Student: I want to understand what the binder covers on this target, the sulfurtransferase complex subunit TusB from Halomonadaceae. The binder is a nanobody, and I'm numbering both chains sequentially.
Target sequence: MLHILNKPPHSDAAVQMLNALSNGDSVVLIEDGVQAALYPEWQGWATSAASIFMLAEDAISRGIHSIAITHGLPLIEMDGFVALTEQHEQIISWY
Starting binder sequence: DVQLQASGGGSVQAGGSLRLSCVASQNDSGIFLMGWYRQVPGSQRERVALILEDYIKYAGSVEGRFTISRDNAKNSIYLQMNNLKPEDSAVYYCRALPRYQYWGQGTQVTVSS

Tutor: The modelled site has three parts. A helix offers Met78, Phe81 and Val82, which are greasy, along with the acidic Asp79 and Glu86. The target's last strand and tail, Ile91 to Tyr95, lie beside the binder's CDR3. Near CDR2 there are more acidic residues: Glu31, Glu57 and Asp58. In the starting pose, the binder's framework residues Tyr37 and Arg47 hold the target's Glu86, and its three CDRs cover the rest. Structures and binding verdicts alike are computed from modelled interfaces; nothing here is a laboratory measurement.

Student: Leu50, in the binder's CDR2, rests against the target's Val82. Please excuse the basic question, but what does Leu50→Lys do to predicted affinity for the target?

Tutor: It reduces it, by a large margin in the predictions, so the starting design remains the running best. The model can't place Lys50 with confidence, so there are no new contacts to read. A likely reason is that a charged side chain is a poor partner for greasy Val82.

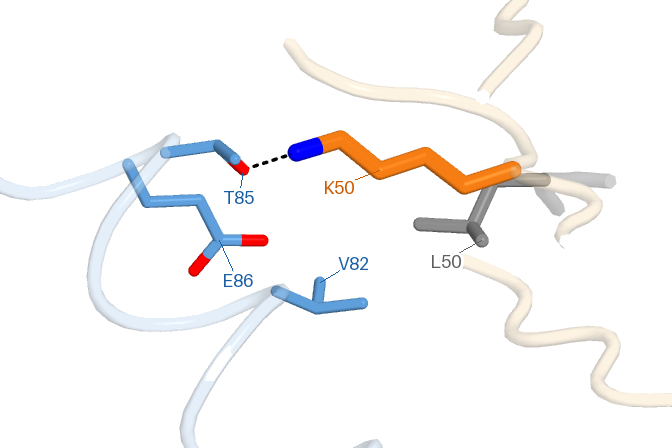
Leu50→Lys near the target's Val82, Thr85 and Glu86, with the old side chain gray, the new one orange and the target's residues blue. Throughout, dashed lines are the polar contacts of just the one model drawn; the text follows the consensus of the predictions, so the two can differ.

Student: Now CDR3. Tyr100 lies against the target's Ile92. What's the likely effect of Tyr100→Asp?

Tutor: Likely a loss in binding, a plain one by prediction, and the mutation is dropped. Asp100 has no dependable modelled position either. Tyr offers a broad aromatic face to Ile92, whereas Asp is small and negatively charged, which probably suits a greasy neighbour badly.

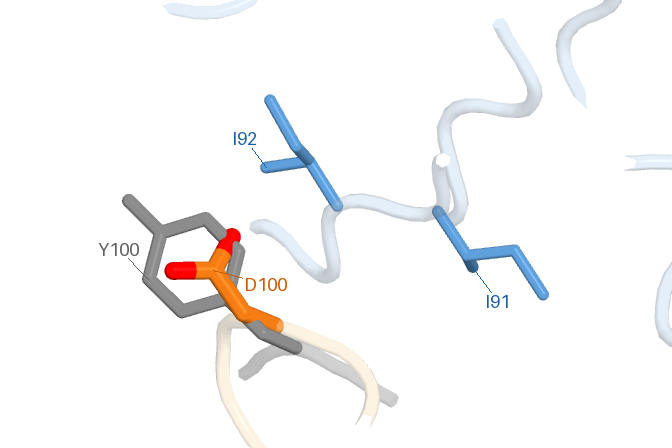
Tyr100→Asp beside the target's Ile91 and Ile92.

Student: Back in CDR2, Leu52 packs against the target's Met78 and Phe81. Does Leu52→Val leave the modelled binding intact?

Tutor: Yes, essentially untouched in the predictions, so the running best doesn't change. Val52 still meets Met78 but no longer Phe81, while the binder's Arg47 now also leans on the target's Val82. Val is a little smaller than Leu but just as greasy, which may be why the swap is tolerated.

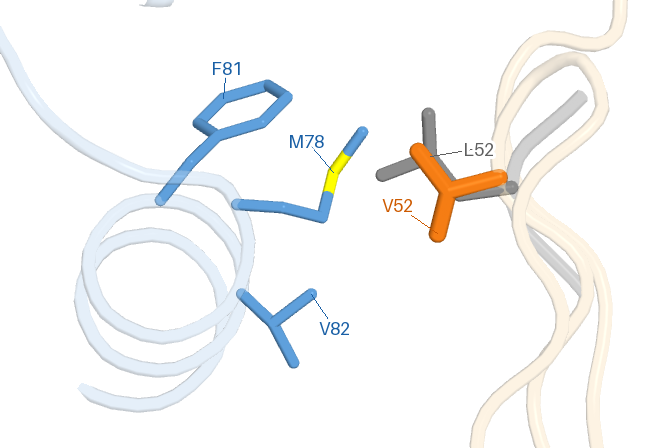
Leu52→Val with the target's Met78, Phe81 and Val82.

Student: Arg99 in CDR3 pairs backbone to backbone with the target's Ser93, and its side chain lies against Tyr95. What does Arg99→Tyr do to predicted affinity?

Tutor: It reduces it, and the predicted drop is large. The running best keeps Arg99. With no trustworthy position for Tyr99, we can't tell which contacts survive. Tyr lacks Arg's positive charge and long, flexible reach, and that may be what is missed here.

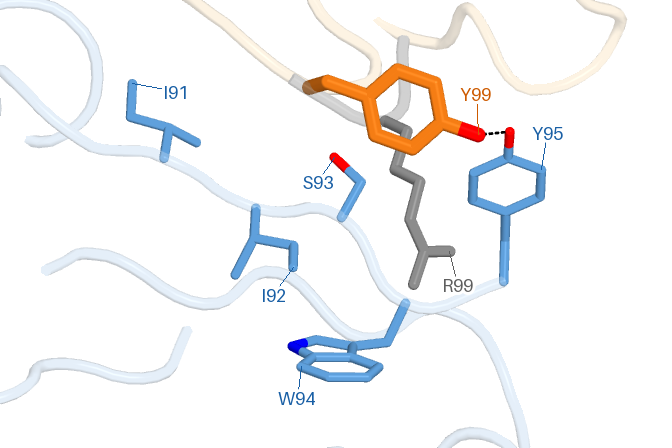
Arg99→Tyr against the target's tail, from Ile91 to Tyr95.

Student: Next door, Pro98 makes a hydrogen bond to the target's Ser93 through its backbone. What's the likely effect of Pro98→Leu?

Tutor: Likely a gain in binding, a plain one by prediction, and this variant becomes the running best. Leu98 makes the same backbone hydrogen bond to Ser93 and no new contact, so the contacts don't explain the gain.

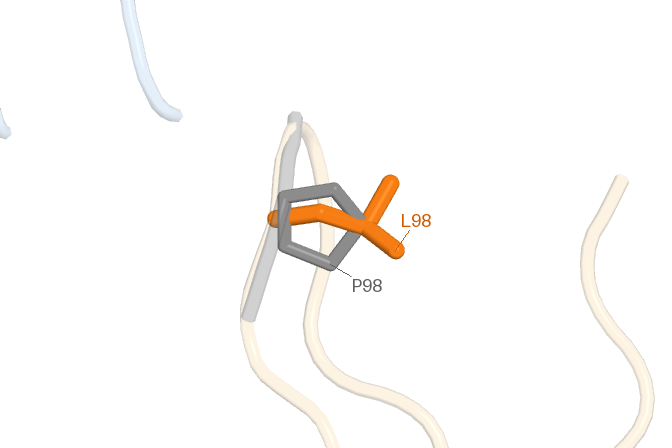
Pro98→Leu in CDR3, where no target residue is close enough to be drawn.

Student: With Leu98 in place, consider Lys57 in CDR2, which forms a salt bridge with the target's Asp79. Does Lys57→Arg leave the modelled binding intact?

Tutor: Yes, it's predicted to make no real difference, and Lys57 stays in the running best. Arg57 forms the same salt bridge, as expected when one positive charge replaces another. Elsewhere, the binder's Leu52 loses its contact with Phe81, at no visible cost.

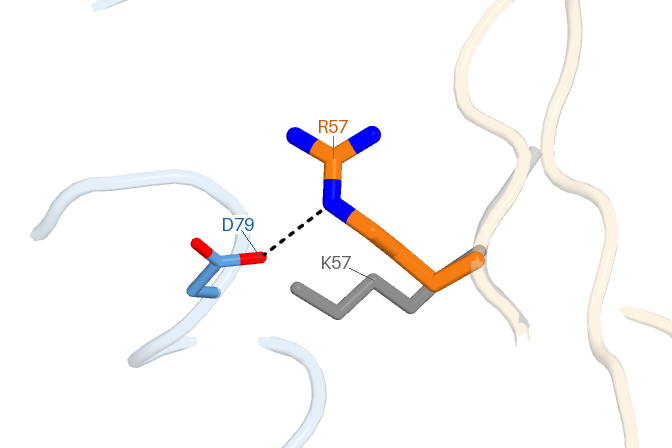
Lys57→Arg facing the target's Asp79.

Student: CDR1 now. Phe32 packs against the target's Ile4 and Phe81. What does Phe32→Leu do to predicted affinity?

Tutor: It raises it, a plain improvement in the predictions, so Leu32 joins Leu98 in the running best. Leu32 keeps Ile4, gives up Phe81 and picks up Ile30. That is one contact traded for another, so the contacts alone don't account for the gain; perhaps a side chain less bulky than Phe simply fits better.

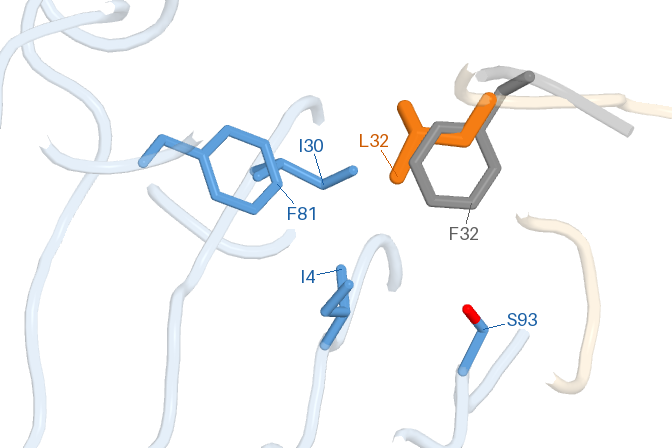
Phe32→Leu among the target's Ile4, Ile30, Phe81 and Ser93.

Student: At the far end of CDR3, Gln101 lies against the target's Ile91. What's the likely effect of Gln101→Asn?

Tutor: Likely no real change, according to the model, and Gln101 is retained. Asn101 still touches Ile91, and the binder's Leu97 gains a contact with Thr85. Asn is a slightly shorter relative of Gln with the same polar group, so a small effect is unsurprising.

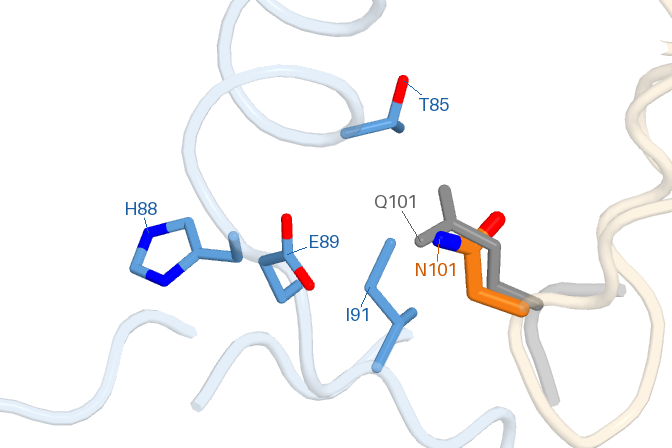
Gln101→Asn near the target's Thr85, His88, Glu89 and Ile91.

Student: Glu53 in CDR2 sits close to two target residues of its own charge, Glu31 and Asp58. Does Glu53→Arg leave the modelled binding intact?

Tutor: Yes, and it's predicted to improve it plainly. The new running best carries Arg53 together with Leu98 and Leu32. Arg53 forms salt bridges with Glu31, Glu57 and Asp58, while Leu32 loses its touch on Ile30. The likely reason is charge: a repulsion becomes an attraction.

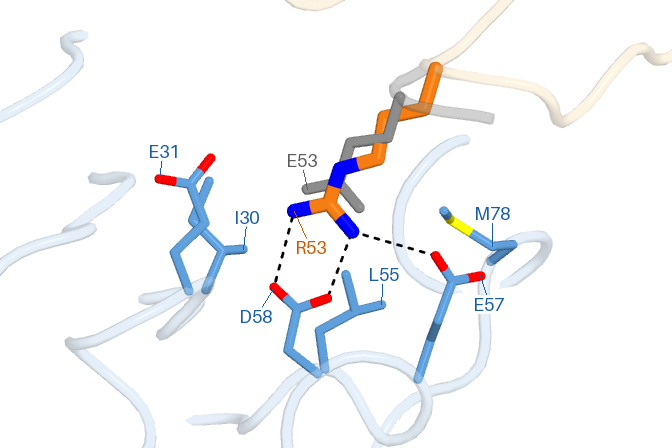
Glu53→Arg by the target's Glu31, Glu57 and Asp58, with Ile30, Leu55 and Met78 nearby.

Student: Gly30 in CDR1 has no steady contact with the target. What does Gly30→Asn do to predicted affinity?

Tutor: It leaves it alone, as far as the model can tell, and Gly30 stays. Asn30 only grazes the target's Tyr95. So slight a contact probably adds little.

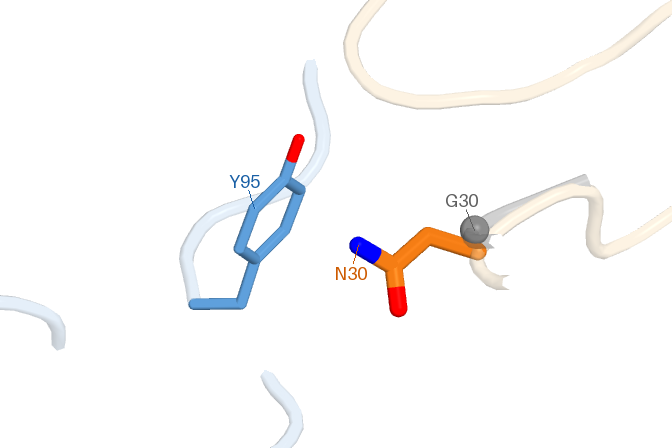
Gly30→Asn near the target's Tyr95.

Student: Let me return to Gln101 on this newer background. It still lies against Ile91, and its side chain now also hydrogen-bonds to the backbone of the target's Glu89. What's the likely effect of Gln101→Asn here?

Tutor: Likely no real change, again by prediction, so Gln101 remains. Asn101 keeps Ile91 but loses the hydrogen bond to Glu89, and Leu97 once more gains Thr85. That hydrogen bond seems to count for little in the predictions.

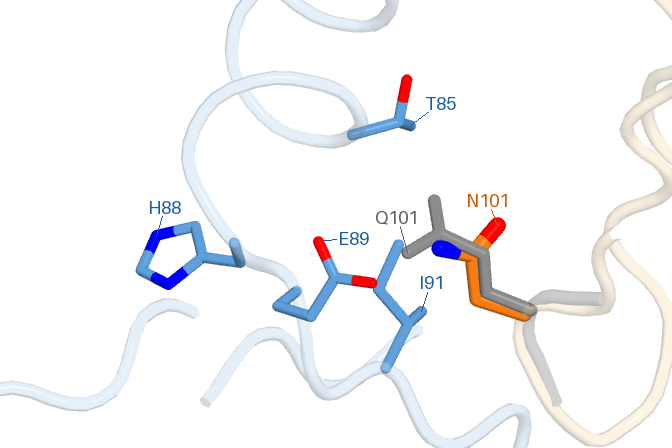
Gln101→Asn on the newer background, with the target's Thr85, His88, Glu89 and Ile91.

Student: Arg95 in CDR3 is busy with one target residue, Thr85: it packs on it and hydrogen-bonds to both its side chain and its backbone. Does Arg95→Ala leave the modelled binding intact?

Tutor: No, it's predicted to impair binding plainly, and Arg95 stays. Ala95 has no steady contact with the target. The binder's Leu33 and Arg47 pick up Thr85 instead, but Tyr37 loses Glu86. Ala is too short and nonpolar to replace Arg's hydrogen bonds, which probably explains much of the loss.

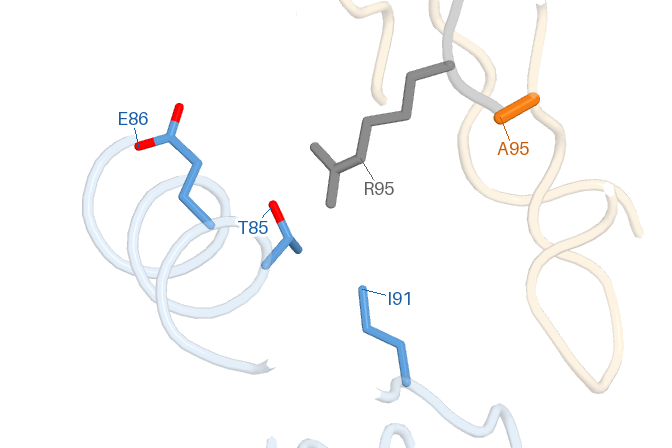
Arg95→Ala near the target's Thr85, Glu86 and Ile91.

Student: Lys57 still has its salt bridge with Asp79. What does the charge reversal Lys57→Glu do to predicted affinity?

Tutor: It leaves it about where it was, and the running best keeps Lys57. Glu57 only brushes Asp79 and Val82, and the binder's Tyr55 swaps its hydrogen bond to Asp79 for simple packing. Two like charges would normally be unwelcome, so this salt bridge probably contributes little to the prediction.

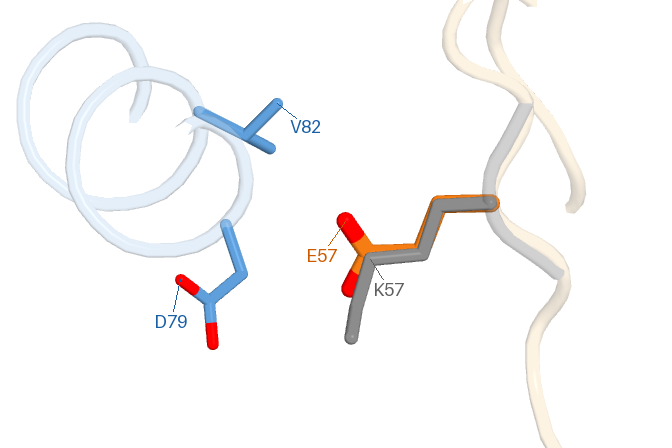
Lys57→Glu by the target's Asp79 and Val82.

Student: Leu52 also deserves a second look on this background, where it still packs on Met78 and Phe81. What's the likely effect of Leu52→Val now?

Tutor: Likely no real change, the same prediction as before, so Leu52 stays. This time Val52 touches both Met78 and Phe81. Leu32 loses Phe81 and Arg53 loses its salt bridge with Glu31, yet the prediction hardly moves. One greasy side chain again seems to stand in for another.

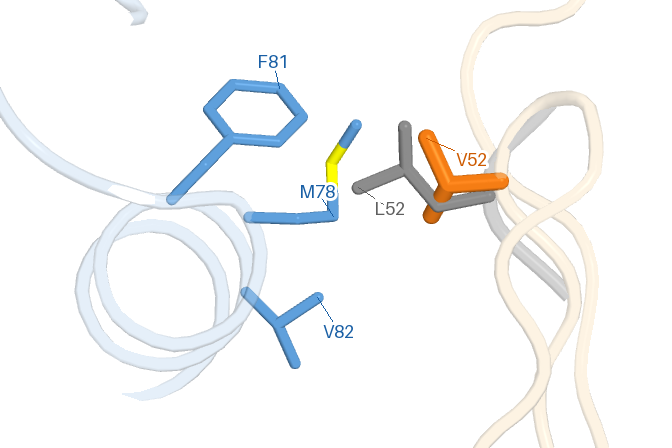
Leu52→Val on the newer background, with the target's Met78, Phe81 and Val82.

Student: Leu32, brought in earlier, now packs on Ile4 and Phe81. Does Leu32→Gln leave the modelled binding intact?

Tutor: Yes, the prediction is essentially unaffected, and Leu32 is kept. Gln32 has no steady contact with the target, but the binder's Ile31 now packs on Phe81, Tyr55 on Asp79 and Leu97 on Thr85. Those neighbours may make up for what is lost, so a greasy residue at 32 doesn't look essential.

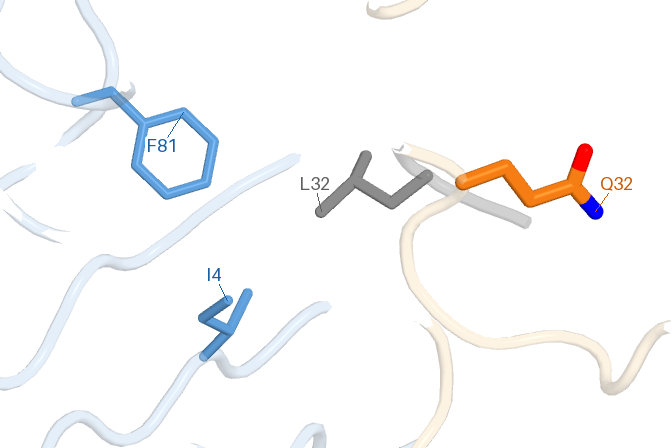
Leu32→Gln near the target's Ile4 and Phe81.

Student: Position 98 again. Leu98 contributes its backbone hydrogen bond to Ser93 and nothing more. What does Leu98→Glu do to predicted affinity?

Tutor: It raises it, plainly, in the predictions, and Glu98 replaces Leu98 in the running best. The backbone bond to Ser93 remains, and a hydrogen bond to the target's Tyr95 is added. A polar side chain can make that bond where Leu can't, which is the likely source of the gain.

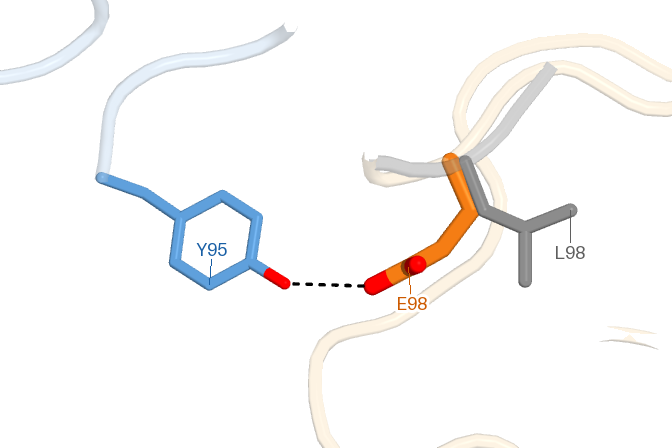
Leu98→Glu beside the target's Tyr95.

Student: Where does that leave the design?

Tutor: That last variant is the overall best, predicted to be far better than the start. It differs at three positions: Phe32→Leu, Glu53→Arg and Pro98→Glu, the last reached by way of Leu.
Final binder sequence: DVQLQASGGGSVQAGGSLRLSCVASQNDSGILLMGWYRQVPGSQRERVALILRDYIKYAGSVEGRFTISRDNAKNSIYLQMNNLKPEDSAVYYCRALERYQYWGQGTQVTVSS

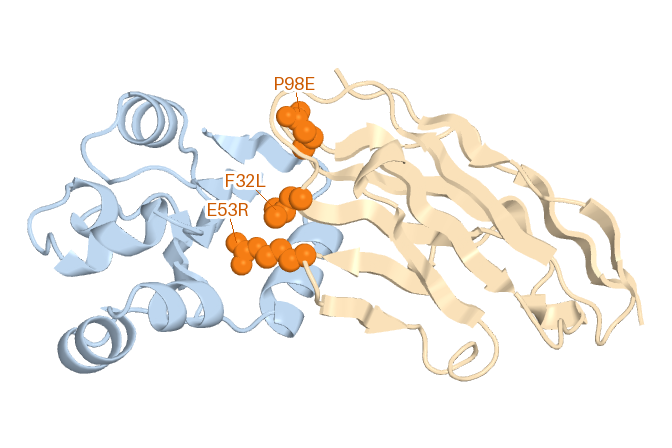
The whole final complex, with the target pale blue, the binder pale orange and the side chains that differ from the start shown as orange spheres.

Student: So what does this target want from a binder?

Tutor: The predictions favor matching each patch with its own chemistry. Against Val82, position 50 should stay greasy; Lys was the only alternative tried, and it fared very badly. Against Ile92, keep the aromatic Tyr100 and avoid a negative charge. Arg95 earns its place on Thr85, and Arg99 beside Ser93 and Tyr95 shouldn't become Tyr, though the model doesn't show clearly why.

Position 53 faces Glu31, Glu57 and Asp58, so it wants a positive charge, not a negative one. That isn't a rule for every acidic residue: at position 57, facing Asp79, Lys, Arg and Glu are predicted to do about equally well. At 98, Leu is favored over Pro and Glu over Leu, with Tyr95 as the likely polar partner. At 32, Leu is favored over Phe, but Gln does as well as Leu.

Positions 30, 52 and 101 tolerate the modest changes tried, so they offer little to gain from those swaps. Tyr37, Arg47 and Tyr55 also touch the target in the final model, but they were never mutated, so their importance remains untested.